# Mutating a nanobody against a bacterial four-helix bundle protein

A single phenylalanine is the only aromatic residue in this site on a bacterial four-helix bundle protein. Around it lie isoleucines, lysines, a methionine and stretches of loop.

Target sequence: MGEEKENIIVDKSYAFALRVIKLYKYLTLEQREFVLAKQLLRSGTSIGANVEEAIAASSKADFVHKLNIAAKEARETSYWLRLLKDSQYIPENAFDSIHEDCLEIRKIISKILITMKSNS

Starting nanobody: EVQLQASGGGLVQPGGSLRLSCAASGITGPVLMRSWYRQAPGKQREVVATIVLGVRMLYQDSVEGRFTISRDMAKNTVYLQMNSLKPEDTAVYFCNANLVSRLDIDYWGQGTQVTVSS

Computed backbone of the complex, before any changes:
Amino acid sequence: MGEEKENIIVDKSYAFALRVIKLYKYLTLEQREFVLAKQLLRSGTSIGANVEEAIAASSKADFVHKLNIAAKEARETSYWLRLLKDSQYIPENAFDSIHEDCLEIRKIISKILITMKSNS
Amino acid sequence: EVQLQASGGGLVQPGGSLRLSCAASGITGPVLMRSWYRQAPGKQREVVATIVLGVRMLYQDSVEGRFTISRDMAKNTVYLQMNSLKPEDTAVYFCNANLVSRLDIDYWGQGTQVTVSS
């Protein structure tokens, strides 16, 4: 039970990236959708990559910058997921599940960023 | 129920030091942020220092280099070490917690007065 167990956003964004990869495989192998699938993969896996860089940041400004990028990637990911659902490439129940994870990550990042803006 | 207990305020001369403590009880999940705020009379409450995700310590510009936020995980307590105190640091200081499970809630401790005057 160390301090590292409280790094929930790192854990959630990594788990989300794995779900995005799984969805990418479904889209490409079973639905033969390649174009939106690539966009989803890039944006969806970039959320966690930028969270990792934020945790390793050397300054407050770099920390905030990396979290802002992660937030933008999460918003873009939500857009691709909605397109895939509305174009009937993924079932609504699969969309609801993975999209809820995306929204949770967005809310966590947003709460941190709001507090950091009060600090500046 | 989450409860925060702030303590350690007092009267000190300019250039002096104080250490504030904020003991927490009832936390039953991952902590997003633990923070110290302050409020001078007639002014808005402002964030002074924050521990984000247990690992990132962030400070208001006016206190950076003088104040240090830290925590003791065994005691579930967060500290604010205040050095080189100035009259403009005079305020009621409050501790705050944000939990991942309740992002809509700020948990506040009661205030502790810090007065810096000759």

All structures and binding outcomes here are predictions from computed models, not measurements. Numbering is sequential along each chain, without an antibody scheme. Each design mutates the template, meaning the best nanobody so far.

## Y59K

True or false: Y59K would outperform the starting template?

False, a tie is predicted. In CDR2, Tyr59 grazes target Lys60. Lys59 reaches target Met116, Lys117 and Ser118 in a shifted pose, but brings positive charge close to Lys60. Binder Arg56 also loses its hydrogen bond to target Ile55, so gains and losses may cancel.

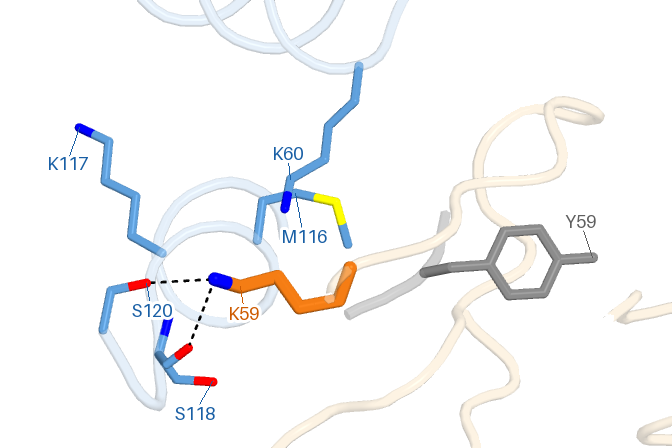
Y59K near target Lys60, Met116 and Ser118, with the old side chain gray, the new one orange and target residues blue. Each close-up shows one of several predicted models, with close polar atoms joined by dashes; only those that persist from model to model count as bonds in the text.

## R56K

If we introduce R56K, should we expect better binding?

Yes, improvement is expected. CDR2's Lys56 keeps arginine's hydrogen bonds to the backbone of target Ile55 and Ala57 and still rests against Phe63, while its packing moves from Ala57 to Ile55. The slimmer donor may fit better, as binder Val52 now reaches target Phe63 too. R56K joins the template.

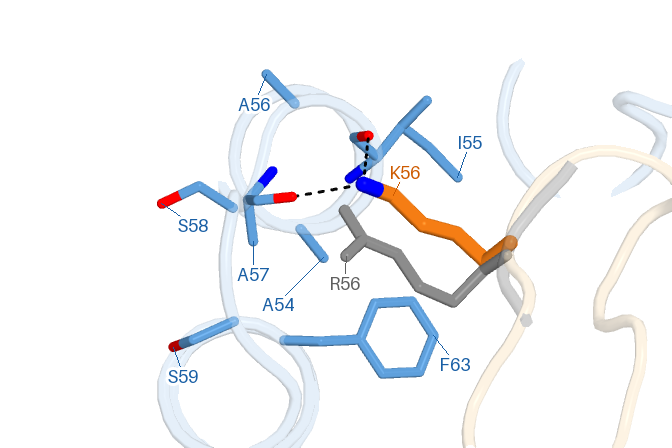
R56K beside target Ile55, Ala57 and Phe63.

## L32M

Compared with the template, does L32M improve binding?

No, predicted binding declines sharply. CDR1's Leu32 nestles against target Ile108, Lys111 and Ile112. The methionine design has no reliable pose to inspect, but this patch may need leucine's branched shape as well as its hydrophobicity.

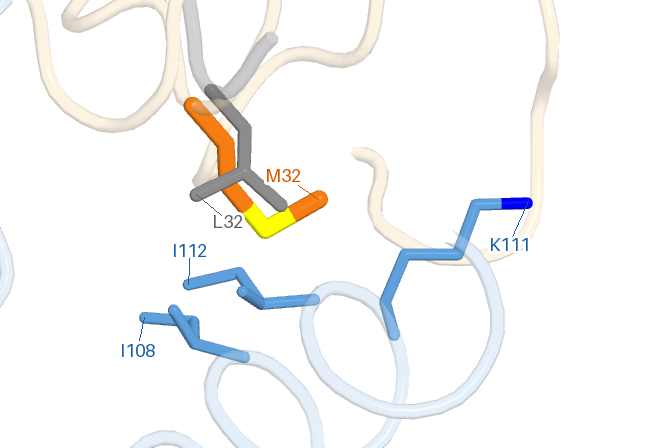
L32M with target Ile108, Lys111 and Ile112.

## K56M

Briefly, what does K56M do to binding?

It greatly impairs predicted binding. Met56 touches target Ala57 and Phe63 but cannot donate lysine's hydrogen bonds to the target backbone. Binder Thr50 also loses target Met116, and binder Leu58 loses Phe63. Lysine's amino group probably helps anchor CDR2.

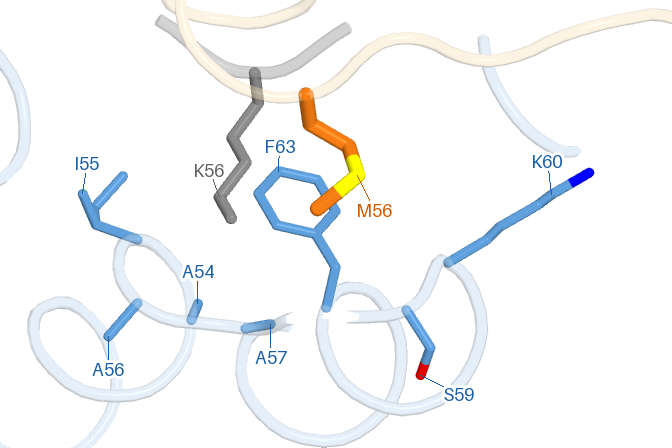
K56M beside target Ile55, Ala57 and Phe63.

## M33D

Is M33D good or bad for binding?

It is predicted to be very bad. CDR1's Met33 lies against target Lys111, Ile112 and Thr115, whereas the aspartate design cannot be placed with confidence. Despite the nearby lysine, a short charged group is probably a poor substitute on this largely nonpolar surface.

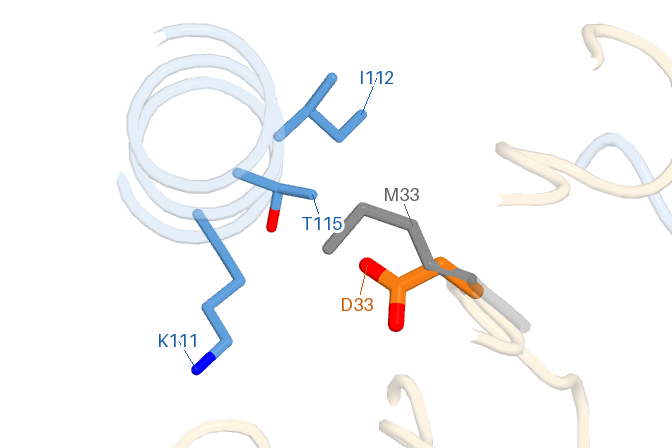
M33D with target Lys111, Ile112 and Thr115.

## L53Y

True or false: L53Y would beat the template?

False, the model has them level. CDR2's Leu53 touches target Ile9, and tyrosine extends that contact to Ile55 and Ile112. Binder Tyr59 meanwhile loses a backbone hydrogen bond to target Lys60. Covering more surface brings no evident benefit here.

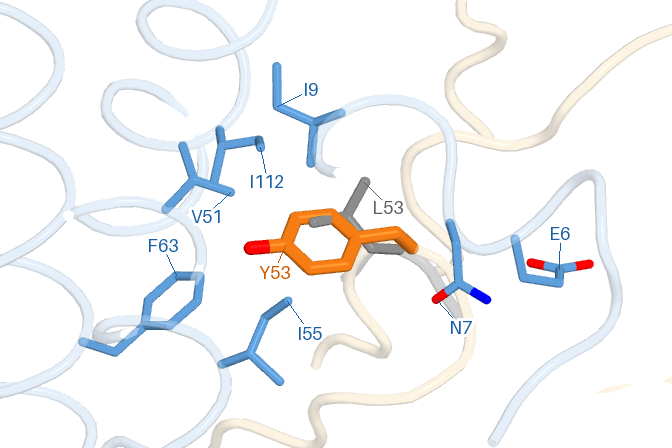
L53Y among target Ile9, Ile55 and Ile112.

## D106G

Should we expect D106G to improve the binder?

No, expect a steep decline. CDR3's Asp106 forms a salt bridge with target Lys111, while glycine makes no lasting contact. Losing the charge pair is the likely cause, though added loop flexibility could contribute.

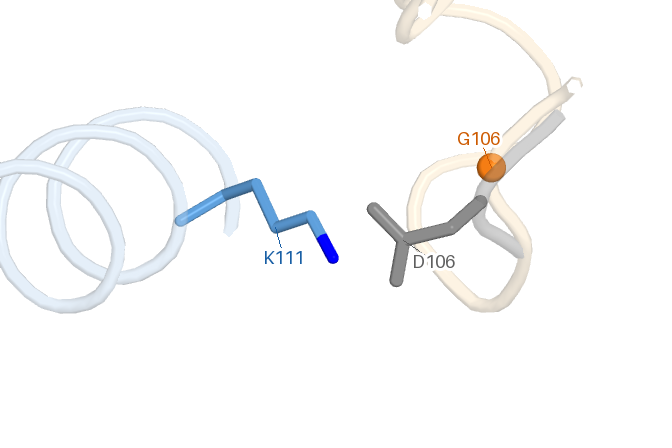
D106G opposite target Lys111.

## L32R/N98P

Does L32R/N98P bind better than the template?

No, computed binding falls a long way. Leu32's packing against target Ile108, Lys111 and Ile112, and that of CDR3's Asn98 against Lys111, give way to an uncertain pose. Arginine brings charge to a hydrophobic patch and proline restricts the backbone, so either could be responsible.

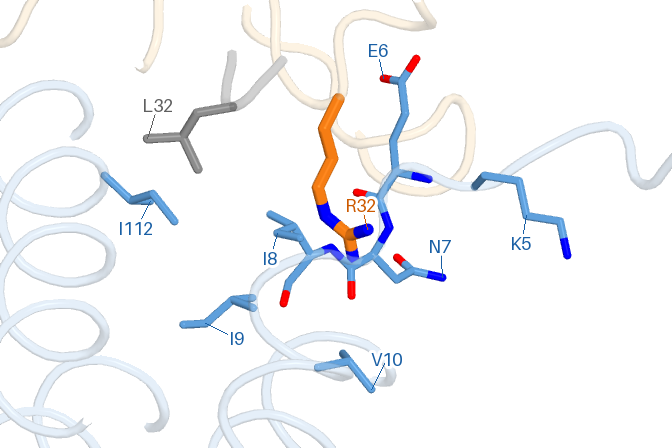
L32R laid onto the earlier design's pose, near target Ile8, Ile9 and Ile112.

## V55Y

In short, how does V55Y affect binding?

It has no predicted effect. CDR2's Val55 only skims the target, whereas tyrosine hydrogen-bonds to target Asn7 and leans on Ile55. Possibly offsetting this, binder Val52 loses target Phe63 and binder Lys56 stops packing against target Ile55.

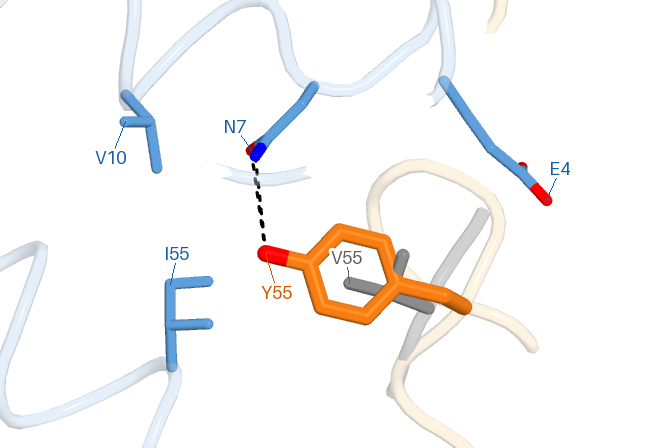
V55Y near target Asn7 and Ile55.

## G54N

Would G54N be good or bad for binding?

Neither, by prediction. CDR2's Gly54 brushes target Glu6, and asparagine brushes Glu4 and Glu6. This position appears too peripheral for the added amide to matter.

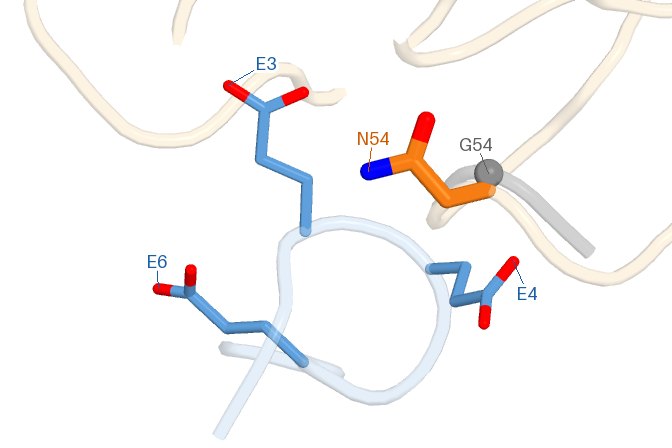
G54N near target Glu4 and Glu6.

## P30S/K56S

True or false: P30S/K56S would outperform the template?

False, it is predicted to underperform. In CDR1, Pro30's packing against target Ile8 fades to a light touch with serine. Ser56 keeps target Phe63 but loses the hydrogen bonds to the Ile55 and Ala57 backbone. That echoes K56M, although the two mutations' effects cannot be separated.

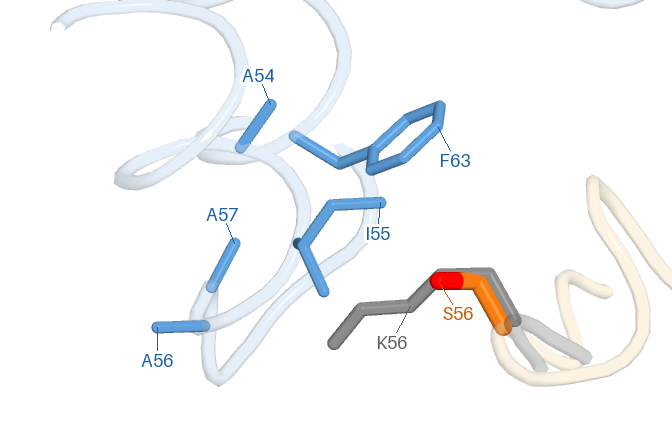
K56S beside target Ile55, Ala57 and Phe63.

## D106Q

If we introduce D106Q, should binding improve?

No, a large decline is expected. The salt bridge to target Lys111 dwindles to a faint contact, and binder Thr50 loses target Met116. Together with D106G, this suggests that the position needs a negative charge, which a neutral amide cannot supply.

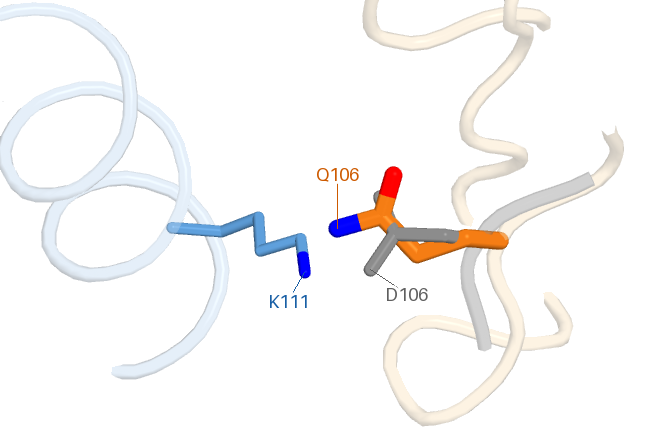
D106Q opposite target Lys111.

## L53G

Against the template, does L53G improve binding?

Yes, modelled binding improves. Glycine gives up leucine's contact with target Ile9 and only grazes Lys5, Glu6 and Asn7, while binder Val55 gains packing against target Asn7. The contacts do not fully explain the gain, but removing the side chain may let CDR2 settle against this target loop. L53G is carried forward.

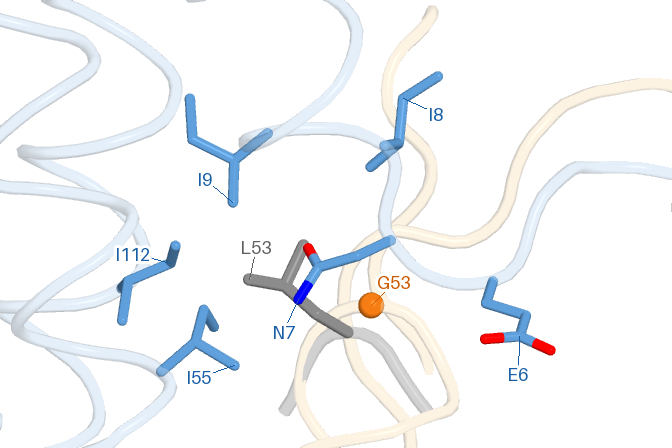
L53G near target Glu6, Asn7 and Ile9.

## V55T/L58V

Briefly, what does V55T/L58V do to binding?

It improves predicted binding. Thr55's hydroxyl adds a hydrogen bond to target Asn7, which valine only packed against. Also in CDR2, the smaller Val58 keeps leucine's contacts with target Lys60, Phe63 and Met116.

New hydrogen bonds also join the backbone of binder Val52 to target Asn7, binder Gly53 to target Ile8, and framework Arg45 to target Ser120. This suggests a closer fit, though neither mutation can be credited alone. Both enter the template.

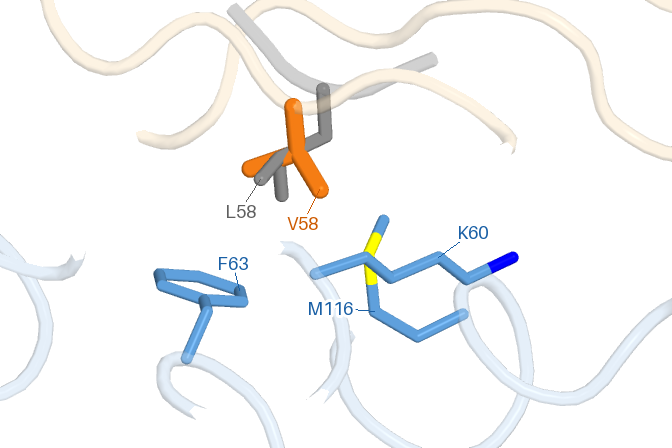
L58V with target Lys60, Phe63 and Met116.

## D106E

Is D106E good or bad for binding?

Neither, in the model. Glutamate preserves the salt bridge to target Lys111, and binder Leu103 adds a backbone hydrogen bond to the same lysine. Charge seems to matter more than length here, and the template keeps aspartate.

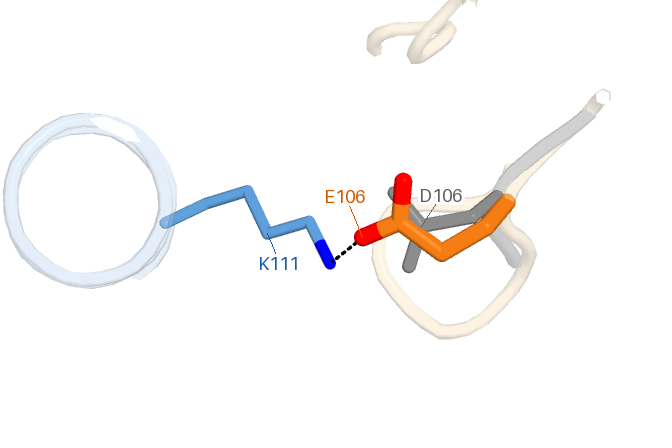
D106E opposite target Lys111.

## V52S

True or false: V52S would beat the template?

False, it is predicted to fall far short. CDR2's Val52 packs against target Phe63 and Ile112, while serine merely grazes Asn7. The hydrogen bonds from binder positions 52, 53 and 55 to target Asn7 and Ile8 largely disappear. Valine's nonpolar bulk probably holds the loop in place.

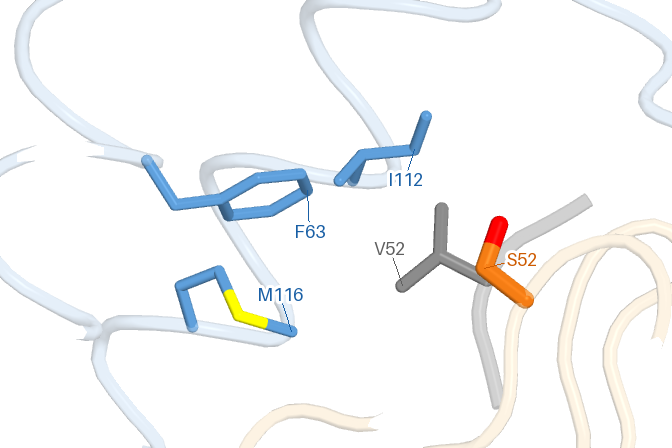
V52S with target Phe63, Ile112 and Met116.

## G53Q

Should we expect G53Q to improve the binder?

No, expect a decline. Glutamine packs against target Asn7, Ile8 and Ile9 and hydrogen-bonds to the backbone of both isoleucines. However, glycine's main-chain bonds go, as do those of binder Val52 and Arg45. A side chain here may obstruct the close approach of the two backbones.

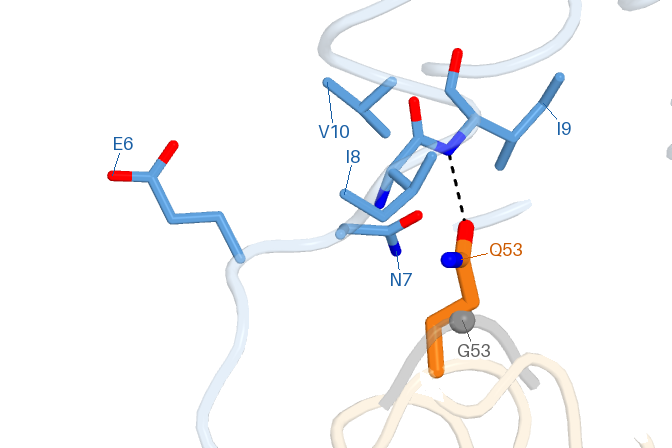
G53Q beside target Asn7, Ile8 and Ile9.

## The resulting nanobody

The best design carries L53G/V55T/R56K/L58V, all in CDR2. It is predicted to bind far better than the starting nanobody, with a confidently modelled interface.

Final sequence: EVQLQASGGGLVQPGGSLRLSCAASGITGPVLMRSWYRQAPGKQREVVATIVGGTKMVYQDSVEGRFTISRDMAKNTVYLQMNSLKPEDTAVYFCNANLVSRLDIDYWGQGTQVTVSS

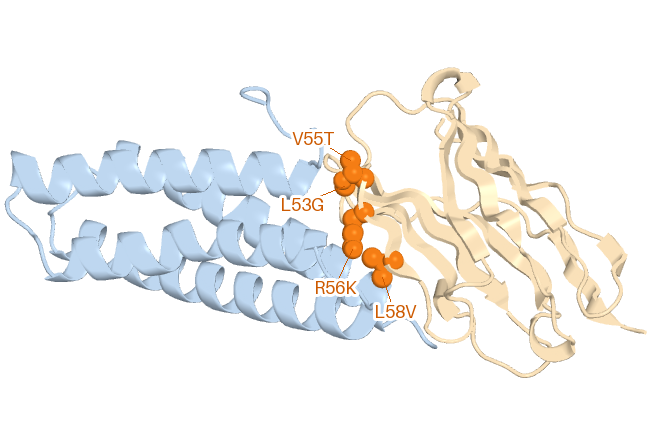
The final complex, with the target pale blue, the binder pale orange and side chains that differ from the start as orange spheres.

## What does this target want from a binder?

The predictions favor nonpolar side chains on the surface formed by target Phe63, Ile108, Ile112, Thr115 and Met116. Binder Leu32, Met33 and Val52 are especially sensitive, with Val58 and Leu103 packing alongside.

They also favor specific polar partners: lysine at binder position 56 for the backbone of target Ile55 and Ala57, and aspartate or glutamate at 106 for target Lys111. Near target Asn7 and Ile8, the preferred arrangement has glycine at binder position 53 and threonine at 55, the latter tested only together with Val58.

The models argue against polar or charged replacements in the hydrophobic patch, methionine at 32, and removing the charge at 56 or 106. Larger side chains at binder positions 53 to 55 bring no predicted gain, even when they add contacts.